Researcher: The surface this antibody Fv covers takes in a loop, a helix and a strand edge of a YCII-related domain-containing protein from Janthinobacterium sp. AD80.

Target: MNDYIIFMHDDTETPVDVATPAWDSYFAMLRASGRFCGGSSIDAGVCVHRSGQAREVTPHLSGYIRVQAESIDDAKRLLIGNPVLNAGGTLEIRELPQD

Starting Fv: VH: EVQLVESGGGLVQPGRSLRLSCAASGFTISRSTMHWVRQAPGKGLEWVSGISQARGTTDYADSVKGRFTISRDNAKNSLYLQMNSLRAEDTALYYCAKDSLLSADDNQAKWYWGQGTLVTVSS VL: DIQMTQSPSSLSASVGDRVTITCRASQSVGISLNWFQHKPGKAPKLLIYGADVLKSGVPSRFSGSGSGTDFTLTISSLQPEDFATYYCQQRYEITRITFGQGTKLEIK

Here is the predicted structure of the unmutated complex.
Amino acid sequence: MNDYIIFMHDDTETPVDVATPAWDSYFAMLRASGRFCGGSSIDAGVCVHRSGQAREVTPHLSGYIRVQAESIDDAKRLLIGNPVLNAGGTLEIRELPQD
Amino acid sequence: EVQLVESGGGLVQPGRSLRLSCAASGFTISRSTMHWVRQAPGKGLEWVSGISQARGTTDYADSVKGRFTISRDNAKNSLYLQMNSLRAEDTALYYCAKDSLLSADDNQAKWYWGQGTLVTVSS
Amino acid sequence: DIQMTQSPSSLSASVGDRVTITCRASQSVGISLNWFQHKPGKAPKLLIYGADVLKSGVPSRFSGSGSGTDFTLTISSLQPEDFATYYCQQRYEITRITFGQGTKLEIK
């Protein structure tokens, strides 16, 4: 089992409201899978650079989840029913290396 | 930390207007569904109005529809309730509330409340 | 409008008792149901979300169950601090929500 972080980007051209049942159902599925390792919404922030001139925060980033899976292809199965994906947003899967 | 601070309550005569404010901090108000909920003396909790996160779609309880208007100011990170044609039965403690649509972490409760602001409608 | 009906409306019980409060929706709300505890002079406190998920910091004597139209809140062994009014709340729709009428839990 490998650790993955999945970033959710609300990067649709037109804003889309997501109904509460879609989130409740998605998280219920994740909990039932035994592979869910937590998550959070992501909101406002700042970037810091030693020069004092920092780049802007990553736009559209709205939340993340952490999961365990055998591979990236296996982790993709846990995206079925994700409300951000279904609204036309983008999910970014990254492996968190184990030492 | 998520905080909601209501203000603008007070004593007002029937037929008059009040505007309630809710200052939000610790989150971006346009990313959450926001609500006003009230409790009249000796009564249960009653939903008053809500505004959706992205599109700002509003809805109202039948008891206030046409008299109350919910709005938000994203620049001030604030929620408002304009209450017109107030009646005695609108007397209540008014809460601002946040519904967290994305919360998988126990540190991010699915629902947050302010402390409330009291509106008394009386002659 | 989705109507939420709680039963009972009030309940007298002793410390140590097991208490069950029910909530029925007029149409299915899936698992999109919250339970709140409300004490006079305080904001309501979320106990249970998603029908059966205990909020962090809430004692394990509280539990929730159900889906669709029928939901239950259980307190397995009442403590003195549990005397309060309890509300169910559906959050099935984007903006519109509904509370049950409340169950007042009083000391016997």
């Amino acid at each position: 089992m490998n650790d993955y972080i999945i970033f959710m980007h609300d990067d649709t051209e037109t804003p889309v409201d997501v109904a509460t049942p879609a989130w409740d159902s998605y998280f219920a599925m994740l909990r039932a899978s035994g592979r869910f390792c937590g998550g959070s919404s992501i909101d406002a922030g700042v970037c810091v650079h030693r020069s004092g001139q920092a780049r802007e925060v990553t736009p559209h980033l709205s939340g993340y989840i952490r999961v365990q899976a055998e591979s990236i292809d296996d982790a993709k199965r846990l995206l079925i029913g994700n409300p951000v994906l279904n609204a036309g947003g983008t999910l970014e899967i990254r492996e968190l290396p184990q030492d | 930390e998520v905080q909601l601070v209501e203000s603008g309550g007070g004593l007002v005569q029937p037929g008059r207007s009040l505007r309630l404010s809710c200052a939000a901090s610790g989150f971006t108000i346009s990313r959450s569904t926001m609500h006003w909920v009230r409790q009249a003396p000796g009564k249960g909790l009653e939903w008053v109005s809500g505004i959706s996160q992205a599109r700002g779609t509003t809805d109202y309880a039948d008891s206030v529809k046409g008299r109350f208007t919910i709005s938000r100011d994203n620049a001030k990170n604030s929620l408002y309730l304009q209450m017109n044609s107030l009646r005695a039965e609108d007397t209540a403690l008014y809460y601002c509330a946040k519904d967290s649509l994305l919360s998988a972490d126990d540190n991010q409760a699915k629902w947050y409340w302010g402390q409330g602001t009291l509106v008394t409608v009386s002659s | 409008d989705i109507q939420m009906t709680q039963s009972p409306s009030s309940l007298s019980a002793s410390v140590g008792d097991r208490v069950t409060i029910t909530c029925r929706a007029s149409q299915s709300v899936g698992i999109s149901l919250n339970w709140f505890q409300h004490k006079p002079g305080k904001a309501p406190k979320l106990l249970i979300y998603g029908a059966d998920v205990l909020k962090s910091g809430v004692p394990s004597r509280f539990s929730g169950s159900g889906s669709g139209t029928d939901f239950t809140l259980t307190i397995s062994s009442l403590q003195p601090e549990d005397f309060a009014t309890y509300y169910c709340q559906q959050r099935y729709e984007i903006t519109r929500i509904t509370f049950g009428q409340g169950t007042k839990l009083e000391i016997k």

Modeller: Every structure and binding change here is computed, not measured. Binder residues carry HC or LC for heavy or light chain, unprefixed residues are the target's, and numbering runs sequentially along each chain. The loop presents Asp17, the helix Trp23, Asp24 and Phe27, and the strand Gly39 to Ser41, with Asp43 just beyond. Each trial is compared with the template, the best design so far.

Researcher: HC Gln53 and HC Arg55 lie against Asp17, and HC Leu101 against Thr20. If we make HC Gln53Asn, Arg55Gly and Leu101Ile, do we lose affinity?

Modeller: Yes, predicted affinity falls. HC Asn53 hydrogen-bonds to the backbone of Val16 and Val18, but HC Gly55 gives up packing and a backbone bond to Asp17, and HC Ile101 only grazes Trp23. The thinner packing may outweigh the new bonds.

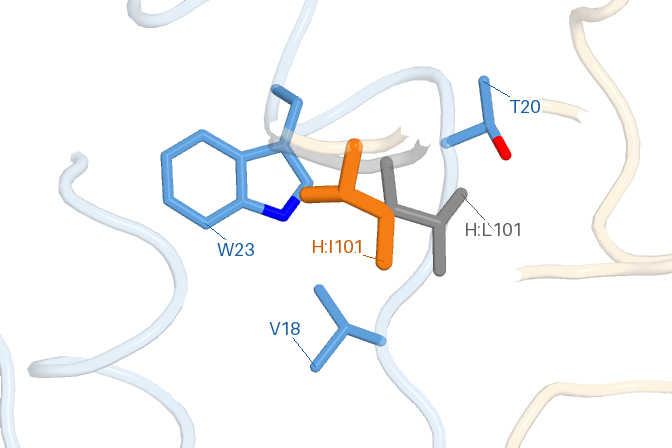
HC Leu101Ile near Val18, Thr20 and Trp23, with the old side chain gray, the new one orange and target residues blue. Only one of the repeated predictions is pictured each time, with dashes for its possible hydrogen bonds; the text follows the consensus of the predictions, so the two can differ.

Researcher: HC Ala54 touches Pro15 to Asp17, HC Leu102 touches Trp23 and Ser41, and HC Ala104 touches Phe27, Phe36 and Gly39. What would you anticipate from HC Ala54Tyr, Leu102Gln and Ala104Tyr?

Modeller: Essentially no predicted change. HC Tyr104 reaches further, to Met8, Trp23 and Ile65, while HC Tyr54 and HC Gln102 pack less than their predecessors. Gains and losses may cancel.

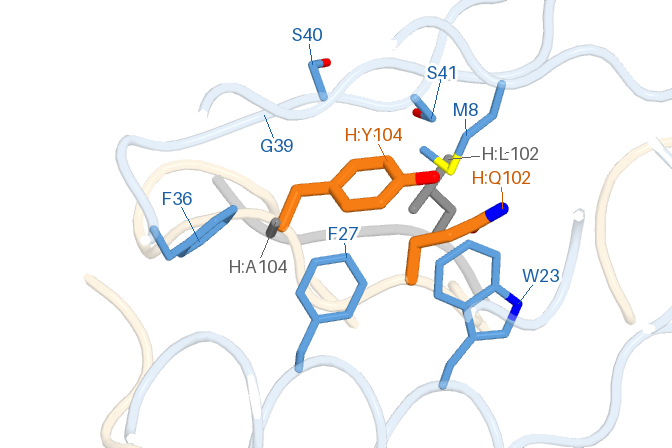
HC Ala104Tyr and Leu102Gln near Met8, Trp23 and Phe27.

Researcher: HC Asp105 grazes Gly39, and LC Arg91 touches Thr20 and forms a salt bridge with Asp24. Would HC Asp105Ser and LC Arg91Tyr, with HC Ala104Tyr again, make it bind any differently?

Modeller: Yes, more weakly in the model. HC Tyr104 packs as broadly as last time, and HC Ser105 still grazes Gly39. LC Tyr91 replaces the salt bridge with a hydrogen bond, and LC Ser32 loses its bond to Asp24. Poorer pairing of that carboxylate is the likely cost.

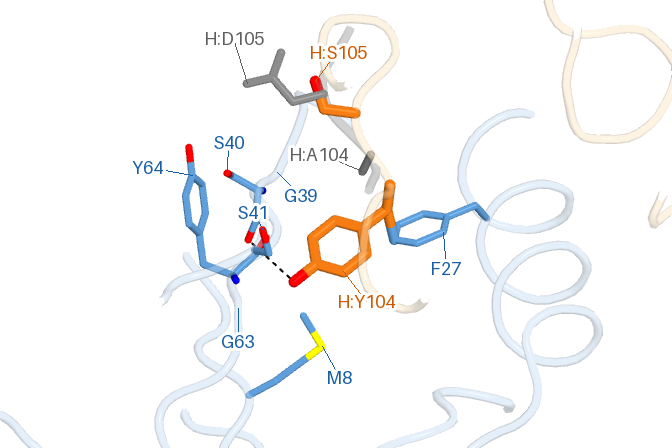
HC Ala104Tyr and Asp105Ser near Phe27, Gly39 and Ser40.

Researcher: HC Ser52 and the HC Ala54 backbone bond to Asp17, while HC Asp105 skims Gly39. Claim: HC Ser52Ala, Ala54Met and Asp105Ile make a better binder. Agree or disagree?

Modeller: Disagree; it's predicted to be about equal. HC Ile105 settles against Phe27, Gly39, Ser40 and Ile65. Both bonds to Asp17 go, though HC Thr57 supplies another, so this looks like an even trade.

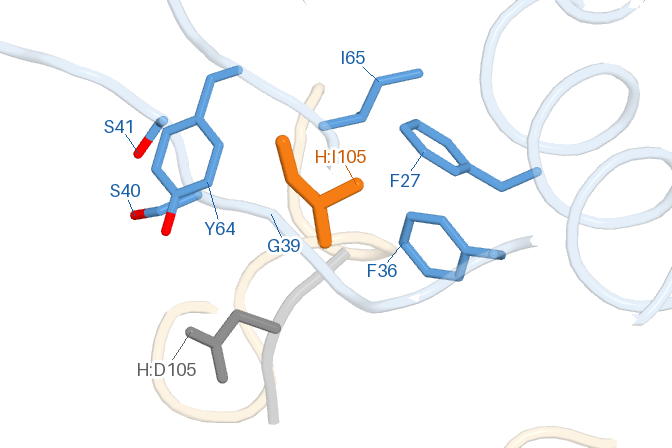
HC Asp105Ile near Phe27, Gly39 and Ile65.

Researcher: HC Thr28 bonds to Asp43, HC Leu101 touches Thr20, and LC Ser32 bonds to Asp24. Is HC Thr28Asp and Leu101Met with LC Ser32Tyr an upgrade?

Modeller: No, a large predicted downgrade, with no reliable placement of the binder from which to read contacts. Plausibly HC Asp28 repels Asp43, and tyrosine is too bulky beside Asp24.

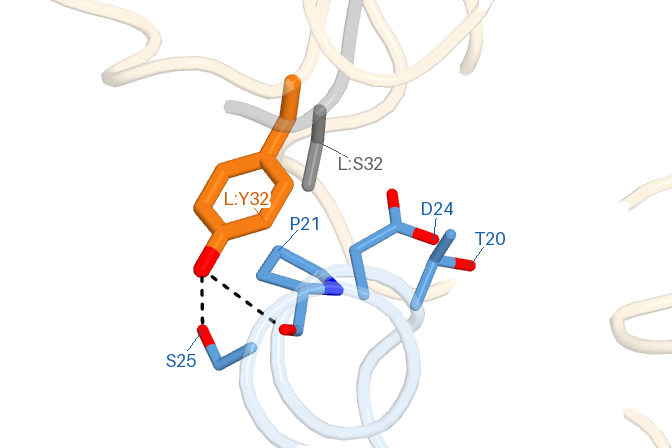
LC Ser32Tyr near Thr20, Pro21 and Asp24.

Researcher: HC Leu102 rests on Trp23 and Ser41. Frankly, is HC Leu102Ile bad news for binding?

Modeller: No, the prediction is neutral. The isoleucine keeps Trp23 but loses Ser41, and HC Leu101 leaves Thr20. A similar hydrophobic side chain apparently serves about as well.

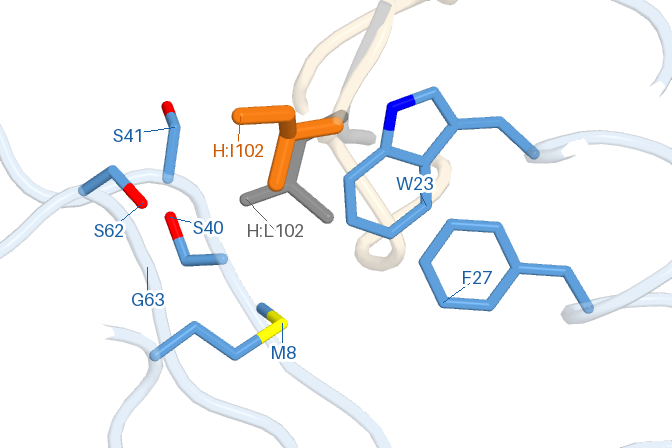
HC Leu102Ile near Trp23, Phe27 and Ser41.

Researcher: HC Thr28 holds Asp43, LC Ser32 holds Asp24, and LC Tyr92 lies on Pro21. If we make HC Thr28Ser with LC Ser32Lys and Tyr92Met, do we lose affinity?

Modeller: Yes, computed affinity falls sharply, and the bound arrangement is uncertain. Lysine's charge should suit Asp24, but its length may not fit. Removing the ring from Pro21 could also hurt.

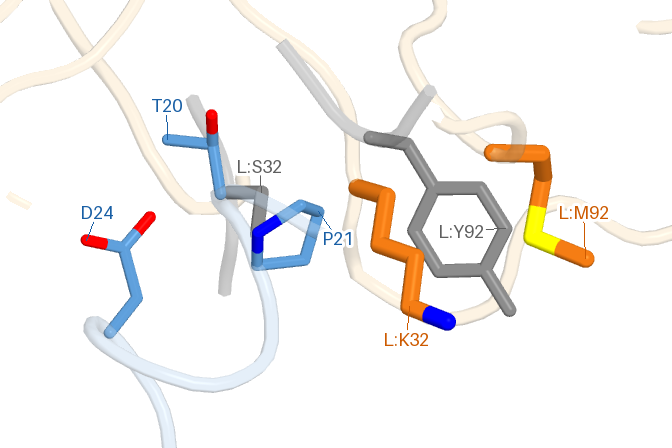
LC Ser32Lys and Tyr92Met near Pro21 and Asp24.

Researcher: HC Arg55 contacts Asp17, LC Arg91 pairs with Asp24, and framework LC Tyr49 has no lasting contact. What would you anticipate from HC Arg55Trp with LC Tyr49Asp and Arg91Gln?

Modeller: A predicted decline. HC Trp55 spreads along Thr14 to Asp17, and LC Asp49 stays out of contact. LC Gln91 keeps Thr20 but loses the salt bridge, which probably matters more than the added packing.

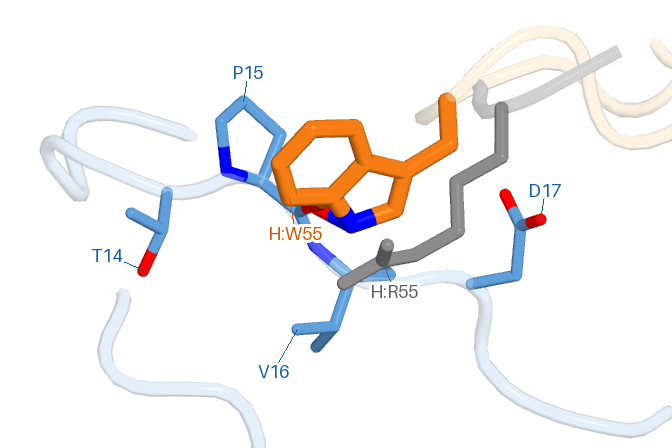
HC Arg55Trp near Thr14, Pro15, Val16 and Asp17.

Researcher: HC Asp105 skims Gly39, LC Ser32 bonds to Asp24, and LC Tyr92 covers Pro21. Claim: HC Asp105Asn with LC Ser32Asp and Tyr92Phe beats the template. Agree?

Modeller: Disagree; modelled binding is far worse, and no trustworthy complex emerges. Two mutations roughly preserve shape, so suspicion falls on LC Asp32, which would put a negative charge beside Asp24.

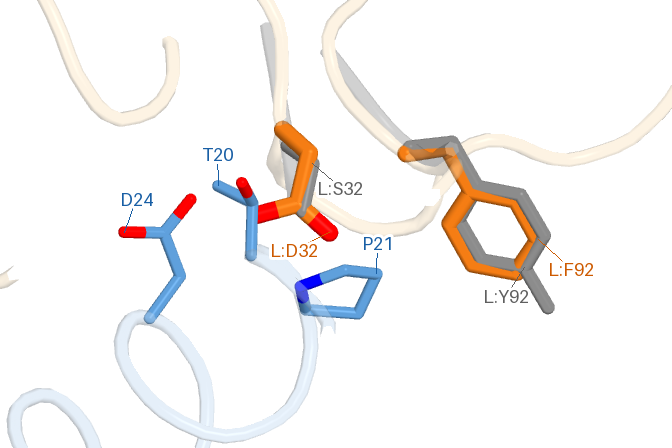
LC Ser32Asp and Tyr92Phe near Pro21 and Asp24.

Researcher: HC Leu101 meets Thr20, LC Ser32 meets Asp24, and LC Tyr92 meets Pro21. Is HC Leu101Phe with LC Ser32Asp and Tyr92Lys an upgrade?

Modeller: No, a steep computed downgrade, again without dependable contacts. Every such collapse so far replaces LC Ser32, suggesting that Asp24 needs a small, neutral hydrogen-bond donor there, although no trial changes it alone.

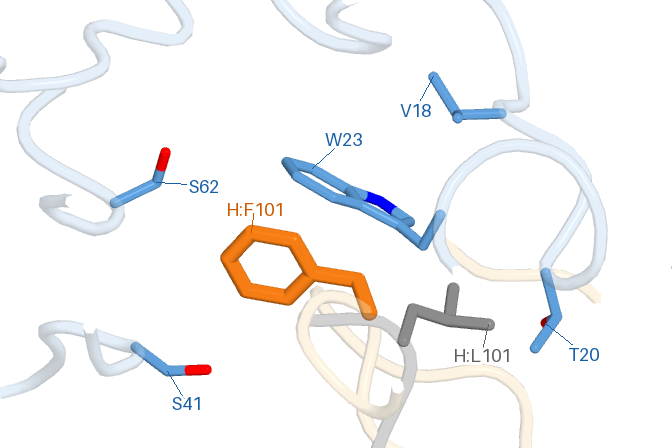
HC Leu101Phe near Val18, Thr20 and Trp23.

Researcher: LC Tyr49 makes no consistent contact. Is LC Tyr49Asn bad news?

Modeller: No, neutral news in the prediction. The asparagine brushes Asp24, HC Arg31 gains a salt bridge to Asp43, and the HC CDR3 loop swaps some packing partners, apparently to no net effect. The starting design remains the template.

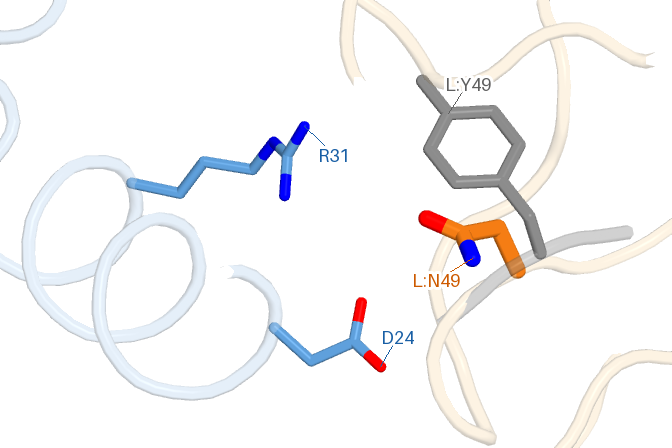
LC Tyr49Asn near Asp24 and Arg31.

Researcher: HC Gln53 touches Asp17, HC Leu102 touches Trp23 and Ser41, and HC Asn107 has no stable partner. If we make HC Gln53Ser, Leu102Phe and Asn107Gly, do we lose affinity?

Modeller: No, we gain predicted affinity, and this becomes the template. HC Phe102 keeps both contacts and adds Met8, Phe27, Ser40 and Ile65. HC Ser53 only grazes Asp17, and HC Gly107 stays clear. Filling that largely hydrophobic patch may help, but the three mutations share the credit.

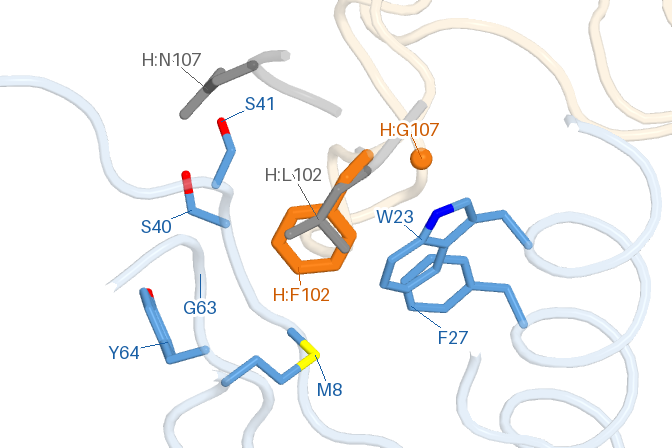
HC Leu102Phe and Asn107Gly near Met8, Trp23 and Phe27.

Researcher: HC Thr28 bonds twice to Asp43, HC Asp105 now bonds backbone to backbone with Gly39, and LC Ile94 touches Asp17 and Ala19. What would you anticipate from HC Thr28Tyr and Asp105Asn with LC Ile94Lys?

Modeller: A decline in computed binding. HC Tyr28 leans on Asp43 and Ala44 but loses the side-chain bond, while HC Asn105 keeps its backbone bond. LC Lys94 loses Ala19, and HC Phe102 loses Ile65. These small losses may add up.

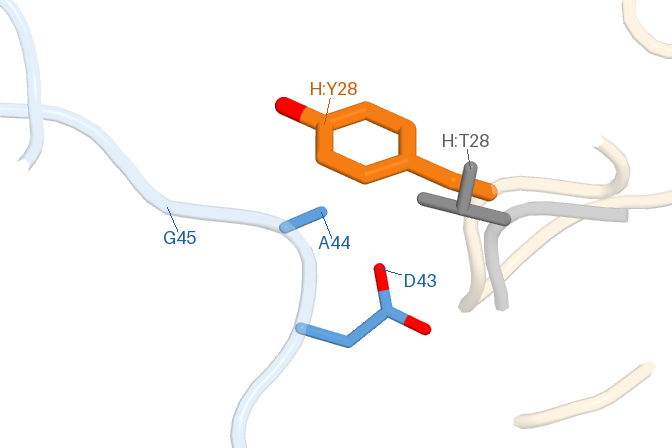
HC Thr28Tyr near Asp43, Ala44 and Gly45.

Researcher: HC Ala54 nestles against Pro15, Val16 and Asp17, with a backbone bond to Asp17. Would HC Ala54Tyr alone bind any differently?

Modeller: Yes, more weakly, by prediction. The tyrosine keeps Pro15 and bonds to Asp10, but gives up Val16 and Asp17. Although HC Ser53 picks up a bond to Asp17, alanine seems to fit this arrangement of the loop better.

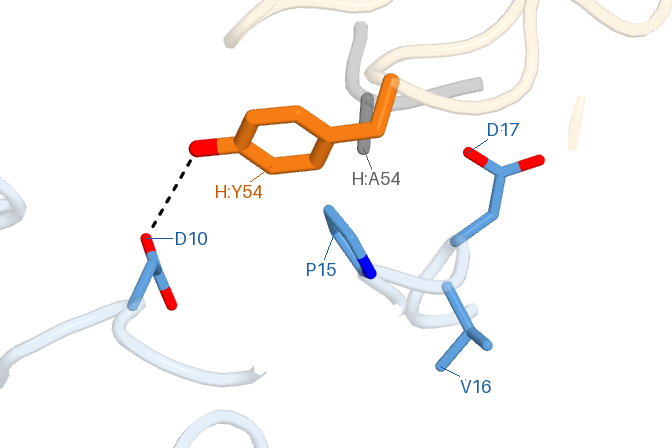
HC Ala54Tyr near Asp10, Pro15, Val16 and Asp17.

Researcher: HC Asp99 has no persistent target contact. Claim: HC Asp99Tyr is a better binder. Agree or disagree?

Modeller: Agree, it's predicted to bind better and becomes the template. The tyrosine lightly touches Val18, Ala19 and Asp24, and the binder shifts. Asp17 now bonds to HC Thr33 and the HC Ser53 backbone instead of HC Ser52 and HC Arg55. The gain may come from that reseating, or from removing a negative charge near an acidic surface.

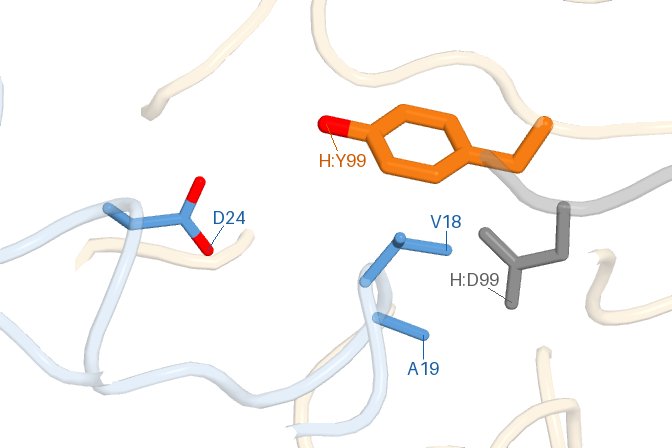
HC Asp99Tyr near Val18, Ala19 and Asp24.

Researcher: HC Ser30 has no regular contact, HC Ala54 holds Asp17, and HC Phe102 now sits on Phe27, Gly39 and Ser40. Are HC Ser30Gly, Ala54Tyr and Phe102Leu an upgrade?

Modeller: Yes, a predicted upgrade, and all three carry forward. HC Gly30 stays clear, HC Tyr54 just brushes Val16, and HC Leu102 keeps the same three partners, so the contacts don't explain the gain. The earlier shift may have made the ring at HC 102 dispensable and tyrosine at HC 54 tolerable.

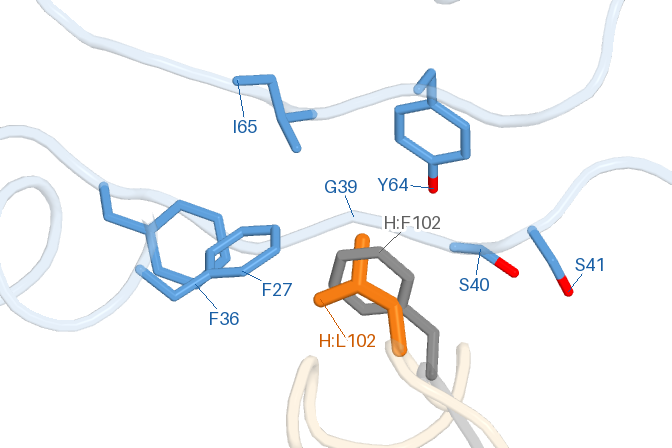
HC Phe102Leu near Phe27, Gly39 and Ser40.

Researcher: HC Tyr54 brushes Val16, HC Leu102 covers Phe27, Gly39 and Ser40, and LC Ile31 rests on Asp24. Is HC Tyr54Met and Leu102His with LC Ile31Leu bad news?

Modeller: Yes, modelled binding suffers badly. HC Met54 loses contact, LC Leu31 only skims Asp24 and Ala28, and HC Tyr99 stops packing against Ala19. HC His102 keeps the same neighbours, but its polar ring may suit Phe27 less than leucine or phenylalanine does.

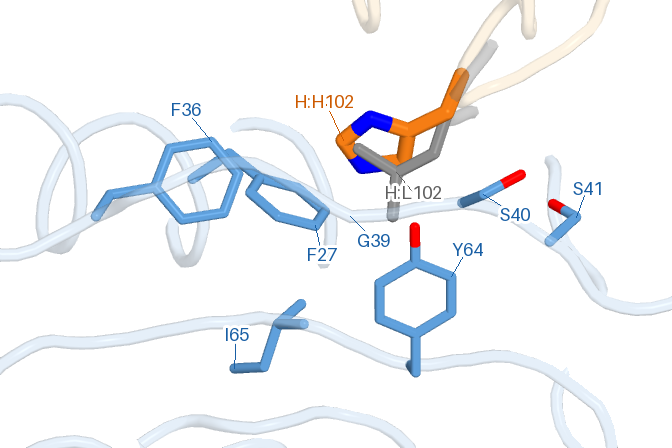
HC Leu102His near Phe27, Gly39 and Ser40.

Researcher: HC Phe27 grazes Asp43, LC Tyr49 now grazes the target's Arg31, and LC Tyr92 lies on Pro21. If we make HC Phe27Arg with LC Tyr49Gln and Tyr92Val, do we lose affinity?

Modeller: Yes, predicted affinity falls steeply. The first two positions keep their faint contacts, but LC Val92 scarcely reaches Pro21. HC Thr28 loses both bonds to Asp43, and HC Ser53 loses one to Asp17. Valine is probably too short, and HC Phe27 may support the loop that positions HC Thr28.

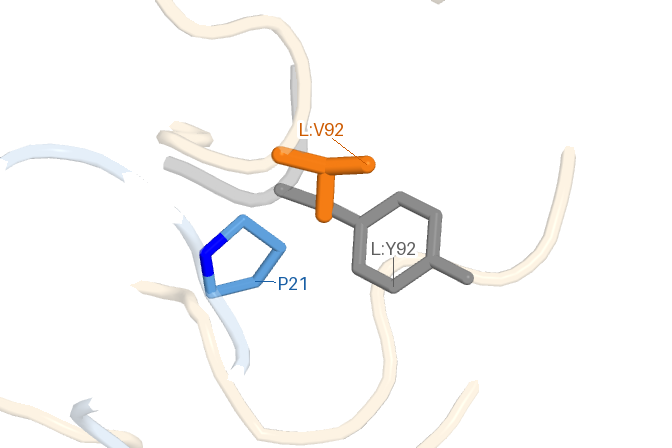
LC Tyr92Val near Pro21.

Researcher: Which design comes out best overall?

Modeller: The one carrying HC Ser30Gly, Gln53Ser, Ala54Tyr, Asp99Tyr and Asn107Gly, with HC Leu102 restored and the LC unchanged. It is predicted to bind far better than the start, with a confidently modelled interface.

Final Fv: VH: EVQLVESGGGLVQPGRSLRLSCAASGFTIGRSTMHWVRQAPGKGLEWVSGISSYRGTTDYADSVKGRFTISRDNAKNSLYLQMNSLRAEDTALYYCAKYSLLSADDGQAKWYWGQGTLVTVSS VL: DIQMTQSPSSLSASVGDRVTITCRASQSVGISLNWFQHKPGKAPKLLIYGADVLKSGVPSRFSGSGSGTDFTLTISSLQPEDFATYYCQQRYEITRITFGQGTKLEIK

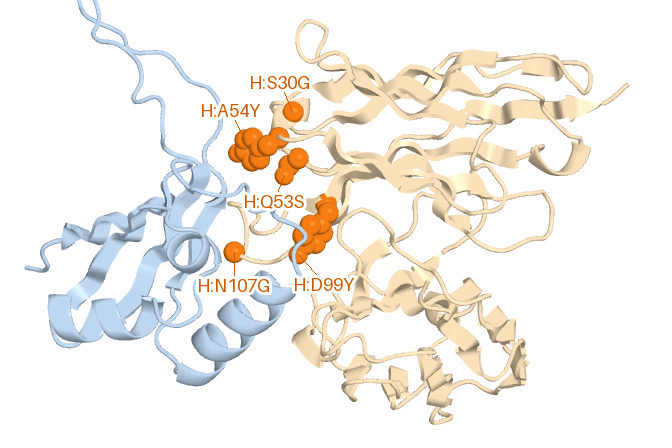
The whole final complex, with the target pale blue, the binder pale orange and side chains that differ from the start as orange spheres.

Researcher: What does this target want from a binder?

Modeller: The predictions favor well-placed partners for three aspartates. Asp24 takes a salt bridge from LC Arg91, a hydrogen bond from small LC Ser32 and packing from LC Ile31. Asp17 takes bonds from the short hydroxyl residues HC Thr33 and HC Ser53, and Asp43 from HC Thr28, while HC Arg31 bonds to the backbone of Ile42 and Leu61.

Between these, they favor hydrophobic packing: HC Leu101 on Trp23 and Phe27, leucine or phenylalanine at HC 102 against Phe27 and the strand, LC Tyr92 on Pro21, and LC Ile94 along the loop. Tyrosine in place of aspartate at HC 99, beside Ala19, is the only gain traced to a single mutation.

They argue against bulk or charge at LC 32, losing the positive charge at LC 91 or the ring at LC 92, and histidine at HC 102, though each warning comes from combined mutations. Extra contacts alone are no guarantee, and a position such as HC 54 needs judging afresh whenever the binder shifts.